The target is a DUF1579 domain-containing protein from Hyphomicrobiales: MTPPDKVAPDPIQTPPGPAEQPANPAAMDAIGVPAKVWAVRIAGGWEADGKRGFSRVIGTFEGDAQRLTVQWLAEPDGRVVGSKVLEDEEAAKLTFGDMRAEPEDRGGVTVFLDTLPDADGIRDTWVLIIGGPGEARFGPAMN

The starting binder is an antibody Fv: VH: EVQLQQSGAELVKAGASVKLSCPASGLDFTKLFMHWVKQRPEQGLEWIGRIDPEFGFQKFDPKFQGKATITADTSSNTAYLQLSSLTSEDTAVYYCARPASRIKAYWGQGTTLTVSS VL: DIQMTQSSSSFSVSLGDRVTITCKATEDISFNLAWYQQKPGSAPRLLISGASELATGVPSRFSGSGSGKDYTLSITSLQTEDVATYYCQQYYTFRYTFGGGTKLEIK

Folding the sequences together gives this model.
């Protein structure tokens, strides 16, 4: 990731259909993404201990609730070197939609997670700040 | 009871540096960002920057990059604002603040900094 | 860089008035807007976030509205304790910015 990169929104990556129903075996170009995945976003680059790579955010449905996971992948082979499920009792009651991102000043990236309006029409924005492997801060944007 | 009890007023000579402190109590220090805000006499509020006390993630307004340093000490639950190469433009009240949710924010009482020639 | 403009730096008001304070952003900030009240000698106080949600302990005579780039704070039936300076602030980016403030003054 290049600071101060104004990240263009990544295209929304949705599964081409429910992943539990196998595609035609002859469909050589099909991408098998589980239906419960509602979002995948590259977050930013990291560098630590002479190693480098990138992080990504994966949104899944767990029943009716959303689950957010941060993964750290190492270059050059893309091996996952860290994974963190984001848990927050207030966030578990929310439905996140859009993701947008901006760089931090000293490395890292902030991912903004906008909520859909709740039953009272209230909107919120949460933030996920991601650094090197294992370093992730998740909470309301007004914090 | 949450308290942000900022350090007392400072009188400092131009060209020097100063370090203002914001001890926090009554909340989990590592779970919220600490923000710093400047207010010059009879002027509006200027956001300086913020820090994540757990991981040290920082963001500054460009006007304060090179001028301001924000640090946090989790052993004392204290955030700091250091200002370098002081000029008369740095004479102001400095607030620390912790927005805690959409409906709750905590502010310190402010520290008055006066820069003398 | 998102700039916030409050078009009036001050209003002369009378007790009991309805007062409307405006705030304009240079970009769509998608309801990521807060309002603060500041009385002389005191720290700012959060009034509203998310453009319209009242903070804890804020009287119902305060309300906020708006969308996109254009937001308003309204005070119905102005009280003596409402004489203060009011600031808007965006949090659409982590580089927060405040409006210049609008001071209410009694006629």

Residues are numbered sequentially along each chain, not by an antibody scheme. Every structure and every effect on binding described here comes from computation rather than experiment.

The site centers on target strands that present hydrophobic Phe112, Val127 and Ile129, bordered by Arg100, Glu135 and Arg137. Around them lie the target's acidic stretch from Glu102 to Asp105, a loop carrying Ile122 and Arg123, and a tail ending in Met142 and Asn143. At the start, heavy-chain Phe33, Phe55 and Phe57 and light-chain Phe94 rest on the strands, while the third binding loop of each chain meets the tail. Each design is compared with the baseline, the best binder up to that point.

## Design 1: heavy-chain Lys59

Mutating heavy-chain lysine 59 to threonine is predicted to make the antibody bind worse. The lysine forms a salt bridge with target Asp105 and a hydrogen bond to the backbone of target Pro103. Threonine instead hydrogen-bonds to target Glu104, which loses its salt bridge with heavy-chain Arg50. The shorter side chain probably cannot replace what lysine reaches.

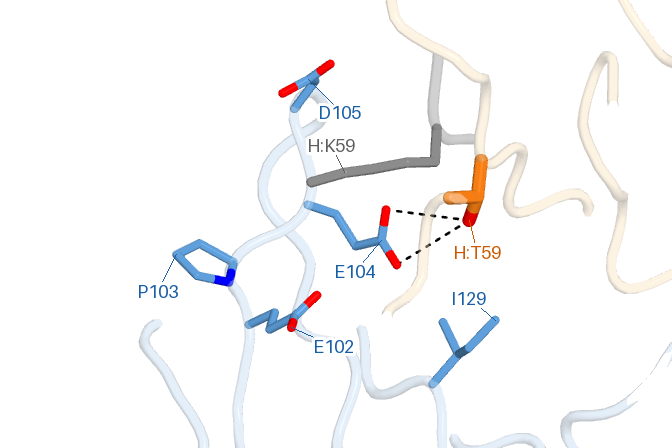
Heavy-chain lysine 59 (gray) to threonine (orange), with target residues including Pro103, Glu104 and Asp105 in blue. The close-ups each come from a single predicted structure, whose polar contacts are dashed; some don't hold up in repeat predictions, and the text doesn't count them.

## Design 2: heavy-chain Glu54

With heavy-chain glutamate 54 changed to glycine, predicted affinity falls below the baseline. A salt bridge with target Arg137 gives way to a glancing contact, and heavy-chain Phe33 and Asp52 also stop packing against that arginine. Removing the side chain seems to leave Arg137 poorly covered.

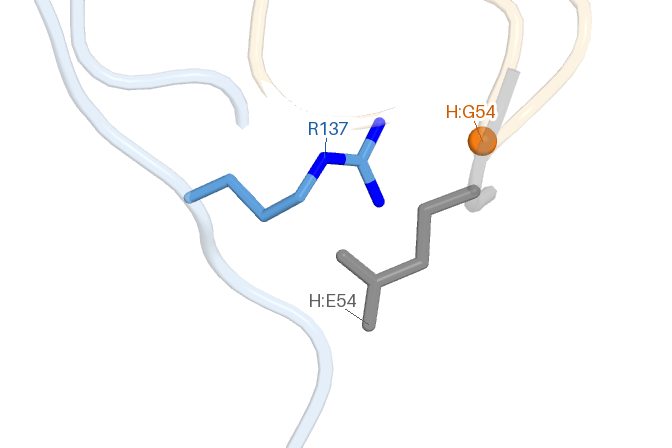
Heavy-chain glutamate 54 to glycine, beside target Arg137.

## Design 3: heavy-chain Phe55

After mutation of heavy-chain phenylalanine 55 to lysine, the antibody is expected to bind far worse. The ring lies against target Glu135 and Ala136. Lysine makes a salt bridge with Glu135, but neighboring heavy-chain Phe57 loses its packing against target Ile129, Gly131 and Arg137. A charge pair appears to be a poor exchange for this aromatic cover.

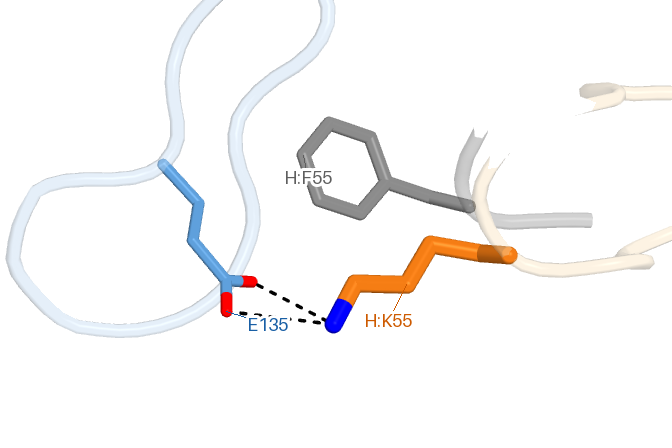
Heavy-chain phenylalanine 55 to lysine near target Glu135, with the old binder overlaid on the new pose.

## Design 4: heavy-chain Lys59

The heavy-chain lysine 59 to asparagine variant is modelled to bind less tightly than the baseline. Like threonine, asparagine hydrogen-bonds to target Glu104 and gives up Pro103 and Asp105. The salt bridge from heavy-chain Arg50 again breaks, and light-chain Phe94 loses part of its packing. This strengthens the inference that a short polar residue cannot stand in for lysine.

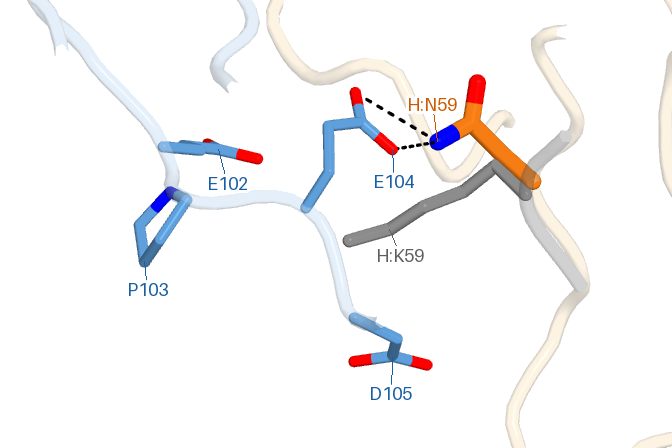
Heavy-chain lysine 59 to asparagine, with target Glu102 through Asp105.

## Design 5: heavy-chain Arg50

For heavy-chain arginine 50 to asparagine, computed affinity is about the same as the baseline's. The salt bridge with target Glu104 disappears, and asparagine finds no lasting partner. New contacts may offset the loss: heavy-chain Lys59 reaches target Gly107 and Gly108, and heavy-chain Phe33 meets target Phe138. The mutation is not kept.

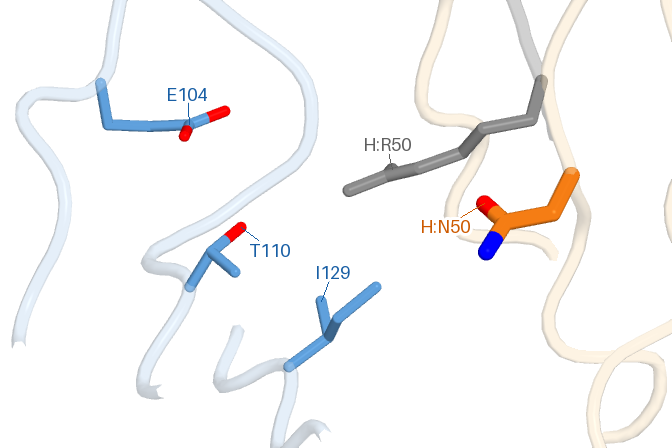
Heavy-chain arginine 50 to asparagine, with target Glu104, Thr110 and Ile129.

## Design 6: heavy-chain Phe33

The heavy-chain phenylalanine 33 to tyrosine variant behaves, in prediction, as an equal of the baseline. Both rings contact target Ile129 and Arg137, while tyrosine trades target Val127 for Asn143. The added hydroxyl seems tolerated without offering an advantage, and phenylalanine stays.

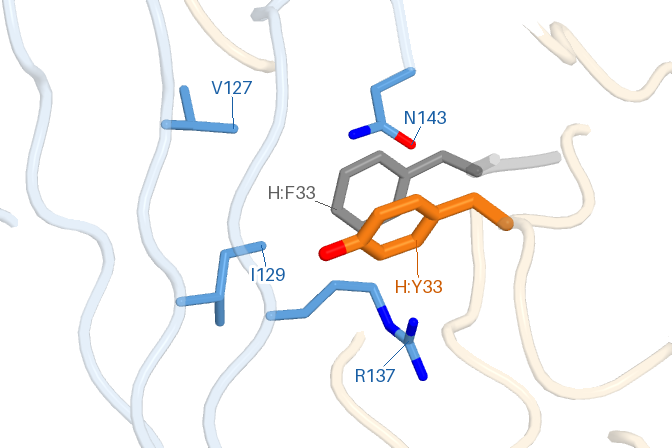
Heavy-chain phenylalanine 33 to tyrosine, among target Val127, Ile129, Arg137 and Asn143.

## Design 7: light-chain Glu53

Changing light-chain glutamate 53 to asparagine makes essentially no difference to predicted binding. Either side chain rests against target Ile122, so this contact from the second light-chain loop probably does not depend on charge. The starting antibody remains the baseline.

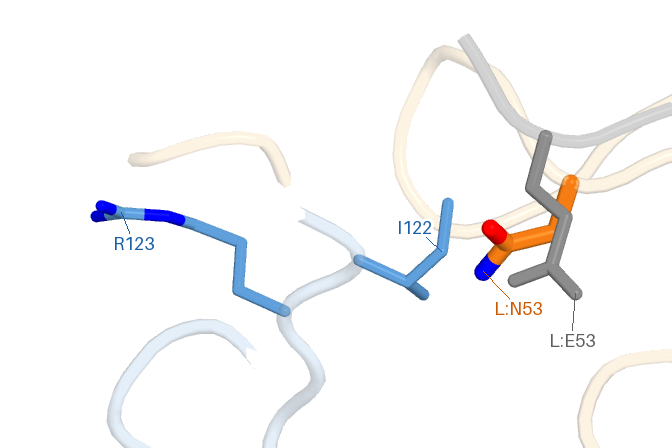
Light-chain glutamate 53 to asparagine, beside target Ile122 and Arg123.

## Design 8: heavy-chain Arg50

With heavy-chain arginine 50 changed to threonine, predicted affinity rises, and this design becomes the baseline. Threonine loses the salt bridge with target Glu104 and makes no steady target contact. Elsewhere, heavy-chain Val37 and Trp47 gain packing against target Met142, and heavy-chain Lys59 against target Asp105.

Removing arginine cannot be the whole explanation, since asparagine brings no gain. The small, branched threonine may help its neighbors settle against the target, but its own contacts do not explain the result.

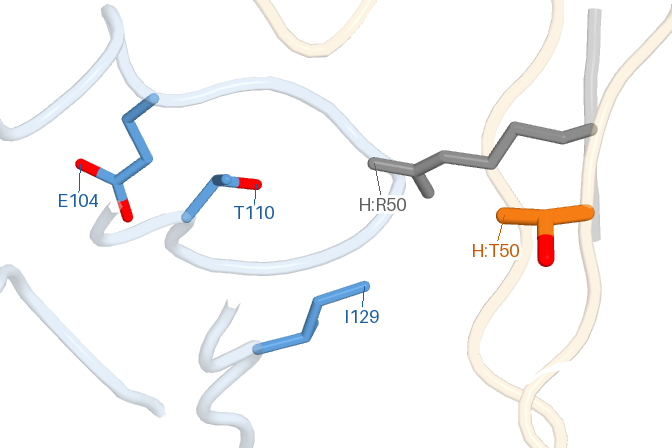
Heavy-chain arginine 50 to threonine, with target Glu104, Thr110 and Ile129.

## Design 9: heavy-chain Glu54

After mutation of heavy-chain glutamate 54 to tryptophan, the antibody is expected to bind better, and the change is carried forward. Packing replaces the salt bridge with target Arg137, and heavy-chain Phe55 now lies against that arginine too. Heavy-chain Arg102 also recovers a salt bridge with target Asp124.

A broad aromatic ring suits arginine's flat, charged head and aliphatic stem. Taken with the glycine result, this suggests that position 54 needs to engage Arg137 but need not carry a negative charge.

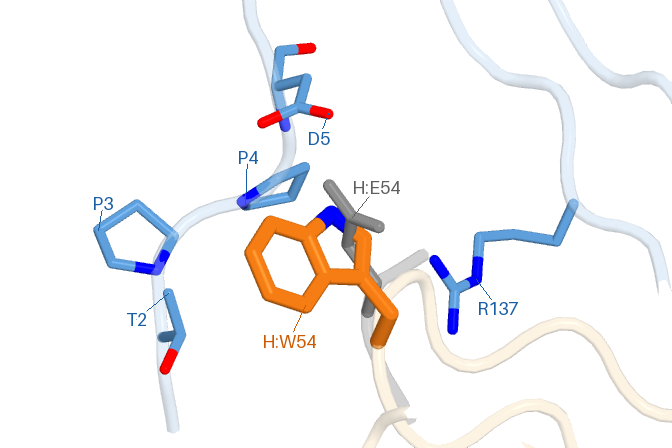
Heavy-chain glutamate 54 to tryptophan, with target Arg137 and Thr2 through Asp5.

## Design 10: heavy-chain Phe55

The heavy-chain phenylalanine 55 to tryptophan variant is modelled to bind less tightly than the baseline. The larger ring keeps target Glu135 and Arg137 and adds Ile129, Ile130 and Gly131. However, heavy-chain Phe57 loses target Gly131 and Glu135. Tryptophan appears to compete for surface its neighbor already covers.

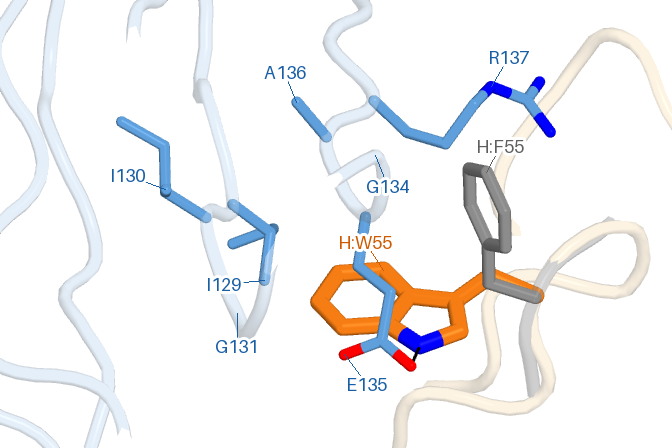
Heavy-chain phenylalanine 55 to tryptophan, with target Ile129 through Gly131 and Gly134 through Arg137.

## Design 11: heavy-chain Pro99

For heavy-chain proline 99 to valine, computed affinity is higher, so valine joins Thr50 and Trp54 in the baseline's heavy chain. This residue of the third loop keeps its contact with target Met142 and exchanges Ala141 for Pro140. Valine may fit the tail better or relieve proline's backbone constraint. Some contacts are lost elsewhere, so the cause remains uncertain.

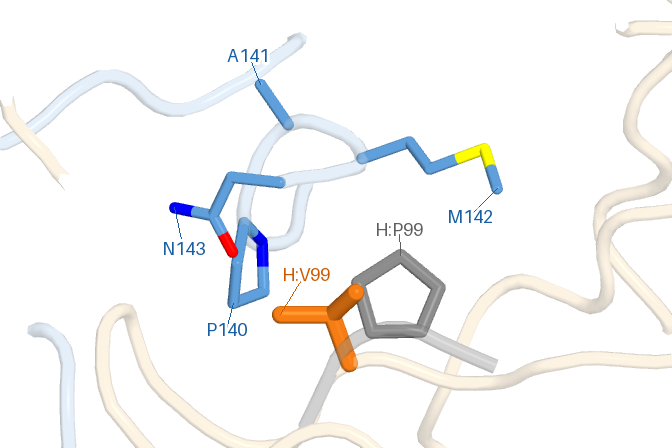
Heavy-chain proline 99 to valine, with target Pro140 through Asn143.

## Design 12: light-chain Asn32

The light-chain asparagine 32 to aspartate variant comes out as a weaker predicted binder. It keeps the hydrogen bond to target Thr125 and adds salt bridges with target Arg100 and Arg123, but it also sits close to the like charge of target Asp114. That repulsion, with the cost of stripping water from a carboxylate, may outweigh the new pairings.

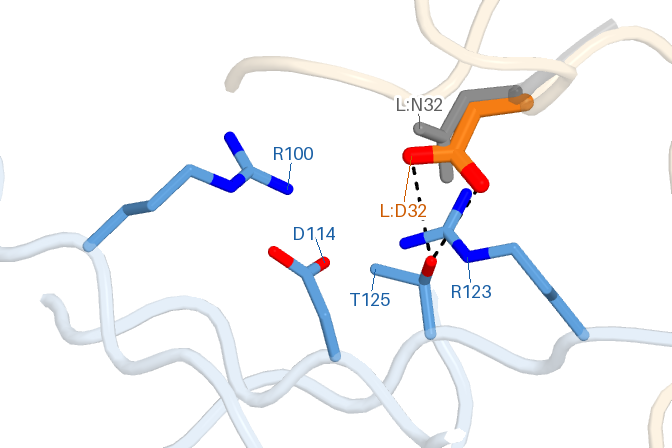
Light-chain asparagine 32 to aspartate, among target Arg100, Asp114, Arg123 and Thr125.

## Design 13: light-chain Tyr92

Mutating light-chain tyrosine 92 to glutamate is predicted to make binding far worse. Tyrosine lies against target Arg100 and hydrogen-bonds to it through its own backbone, whereas glutamate offers only a salt bridge. Heavy-chain Lys59 also loses its hold on target Gly108 and Ile129. Like target Arg137, this arginine seems better served by a ring than by glutamate.

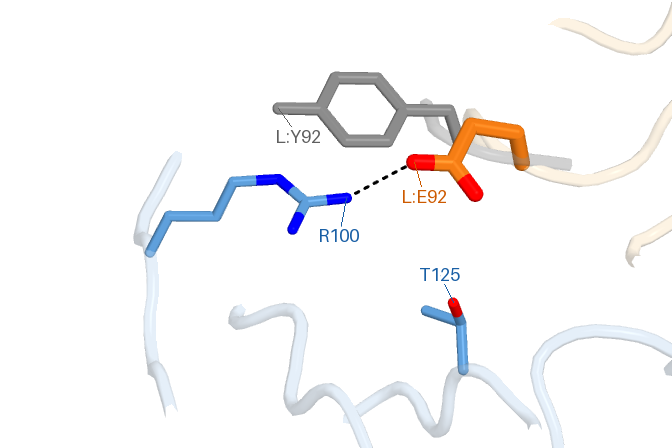
Light-chain tyrosine 92 to glutamate, with target Arg100 and Thr125.

## Design 14: heavy-chain Val99

With heavy-chain valine 99 changed to tryptophan, predicted affinity drops far below the baseline. Tryptophan touches target Met142 and Asn143 instead of Pro140 and Met142, and the antibody shifts on the target. Heavy-chain Phe33 leaves target Phe138 and Gly139, and heavy-chain His35 leaves target Met142. The ring is probably too bulky for the space beside the tail.

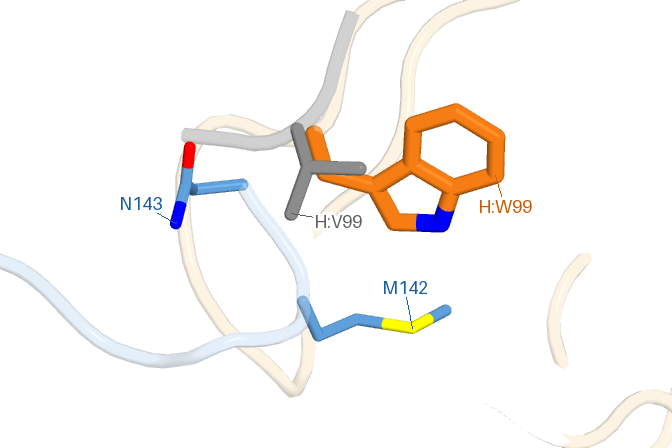
Heavy-chain valine 99 to tryptophan near target Met142 and Asn143, with the old binder overlaid on the new pose.

## Design 15: heavy-chain Lys59

After mutation of heavy-chain lysine 59 to serine, the antibody is expected to bind worse. In this baseline, lysine lies along target Gly107 and Ile129 and hydrogen-bonds to target Thr110 and the backbone of Gly108. Serine holds none of these. Although lysine's partners have changed since the start, its reach still seems to matter.

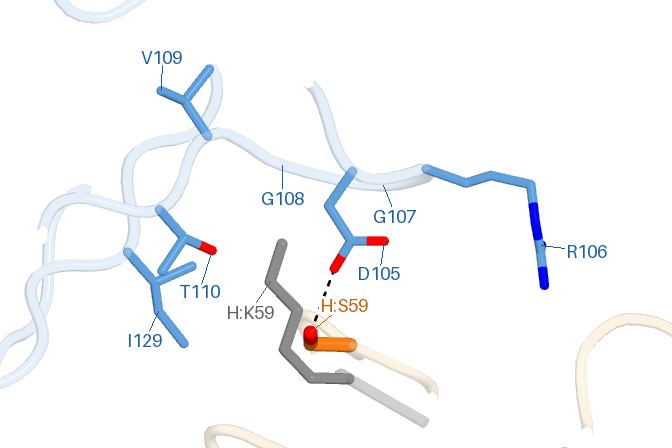
Heavy-chain lysine 59 to serine, with target Asp105 through Thr110 and Ile129.

## Design 16: light-chain Tyr96

The light-chain tyrosine 96 to asparagine variant is modelled to bind less tightly than the baseline. Tyrosine packs against target Phe112 and Met142 and hydrogen-bonds to the methionine's backbone. Asparagine bonds to target Asn143 instead, while heavy-chain His35 and Trp107 lose contact with Met142. The new polar contacts apparently do not repay the lost hydrophobic enclosure.

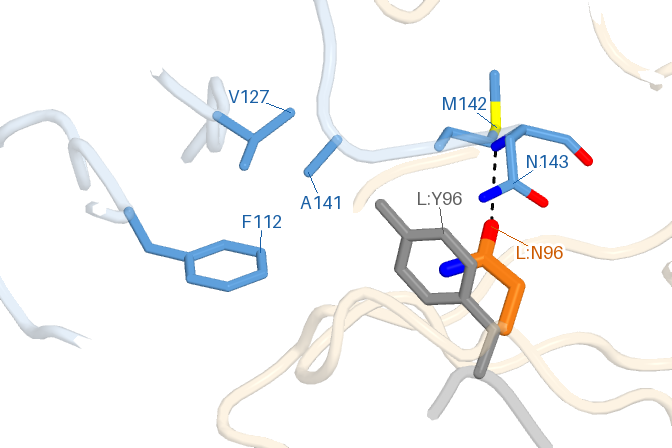
Light-chain tyrosine 96 to asparagine, with target Phe112, Val127 and Ala141 through Asn143.

## Design 17: heavy-chain His35

For heavy-chain histidine 35 to valine, computed affinity is far lower than the baseline's. The histidine, in the first heavy-chain loop, rests against target Met142. The variant cannot be placed on the target with confidence, so its contacts are unknown. Histidine may help shape the pocket around the methionine.

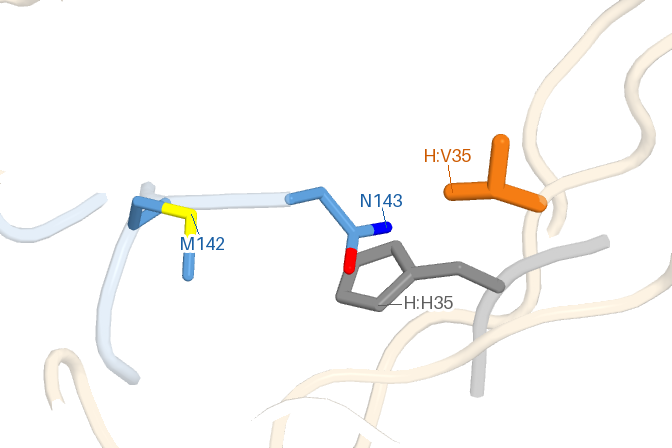
Heavy-chain histidine 35 to valine, with target Met142 and Asn143.

## The resulting binder

The best design overall is design 11: VH: EVQLQQSGAELVKAGASVKLSCPASGLDFTKLFMHWVKQRPEQGLEWIGTIDPWFGFQKFDPKFQGKATITADTSSNTAYLQLSSLTSEDTAVYYCARVASRIKAYWGQGTTLTVSS VL: DIQMTQSSSSFSVSLGDRVTITCKATEDISFNLAWYQQKPGSAPRLLISGASELATGVPSRFSGSGSGKDYTLSITSLQTEDVATYYCQQYYTFRYTFGGGTKLEIK

It carries three heavy-chain mutations: arginine 50 to threonine, glutamate 54 to tryptophan and proline 99 to valine. It is predicted to bind far better than the starting antibody, and its interface is modelled with confidence.

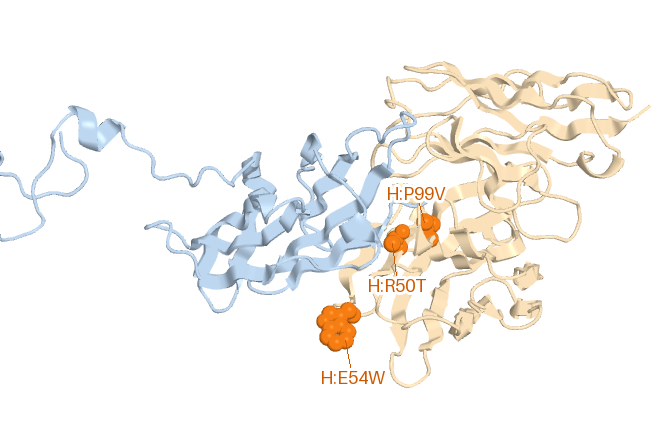
The whole final complex, with the target in pale blue, the binder in pale orange and the side chains that differ from the start as orange spheres.

## What this target wants

The predictions favor a binder that encloses the target's tail between its two chains. Heavy-chain His35, Val99 and Trp107 and light-chain Tyr91 and Tyr96 surround target Met142, while light-chain Tyr36 and its neighbors hold target Asn143. The favored choices are histidine at heavy-chain 35, a compact hydrophobic residue at heavy-chain 99 and an aromatic ring at light-chain 96.

Across the target's strands, they favor aromatic cover from heavy-chain Phe33, Phe55 and Phe57 and light-chain Phe94, with tyrosine tolerated at heavy-chain 33. Rings also suit the target's arginines: heavy-chain Trp54 on Arg137, where heavy-chain Asp52 already supplies a salt bridge, and light-chain Tyr92 on Arg100. Among the polar positions, the preferences are a long lysine at heavy-chain 59, threonine at heavy-chain 50 and neutral asparagine at light-chain 32. Light-chain 53 accepts glutamate or asparagine.

The predictions argue against shortening heavy-chain 59, stripping the side chain from heavy-chain 54, or crowding heavy-chain 55 or 99 with tryptophan. They also argue against adding charge merely because an opposite charge lies nearby. At heavy-chain 55 and light-chain 32 and 92, the new salt bridges form in the models, yet predicted binding weakens each time.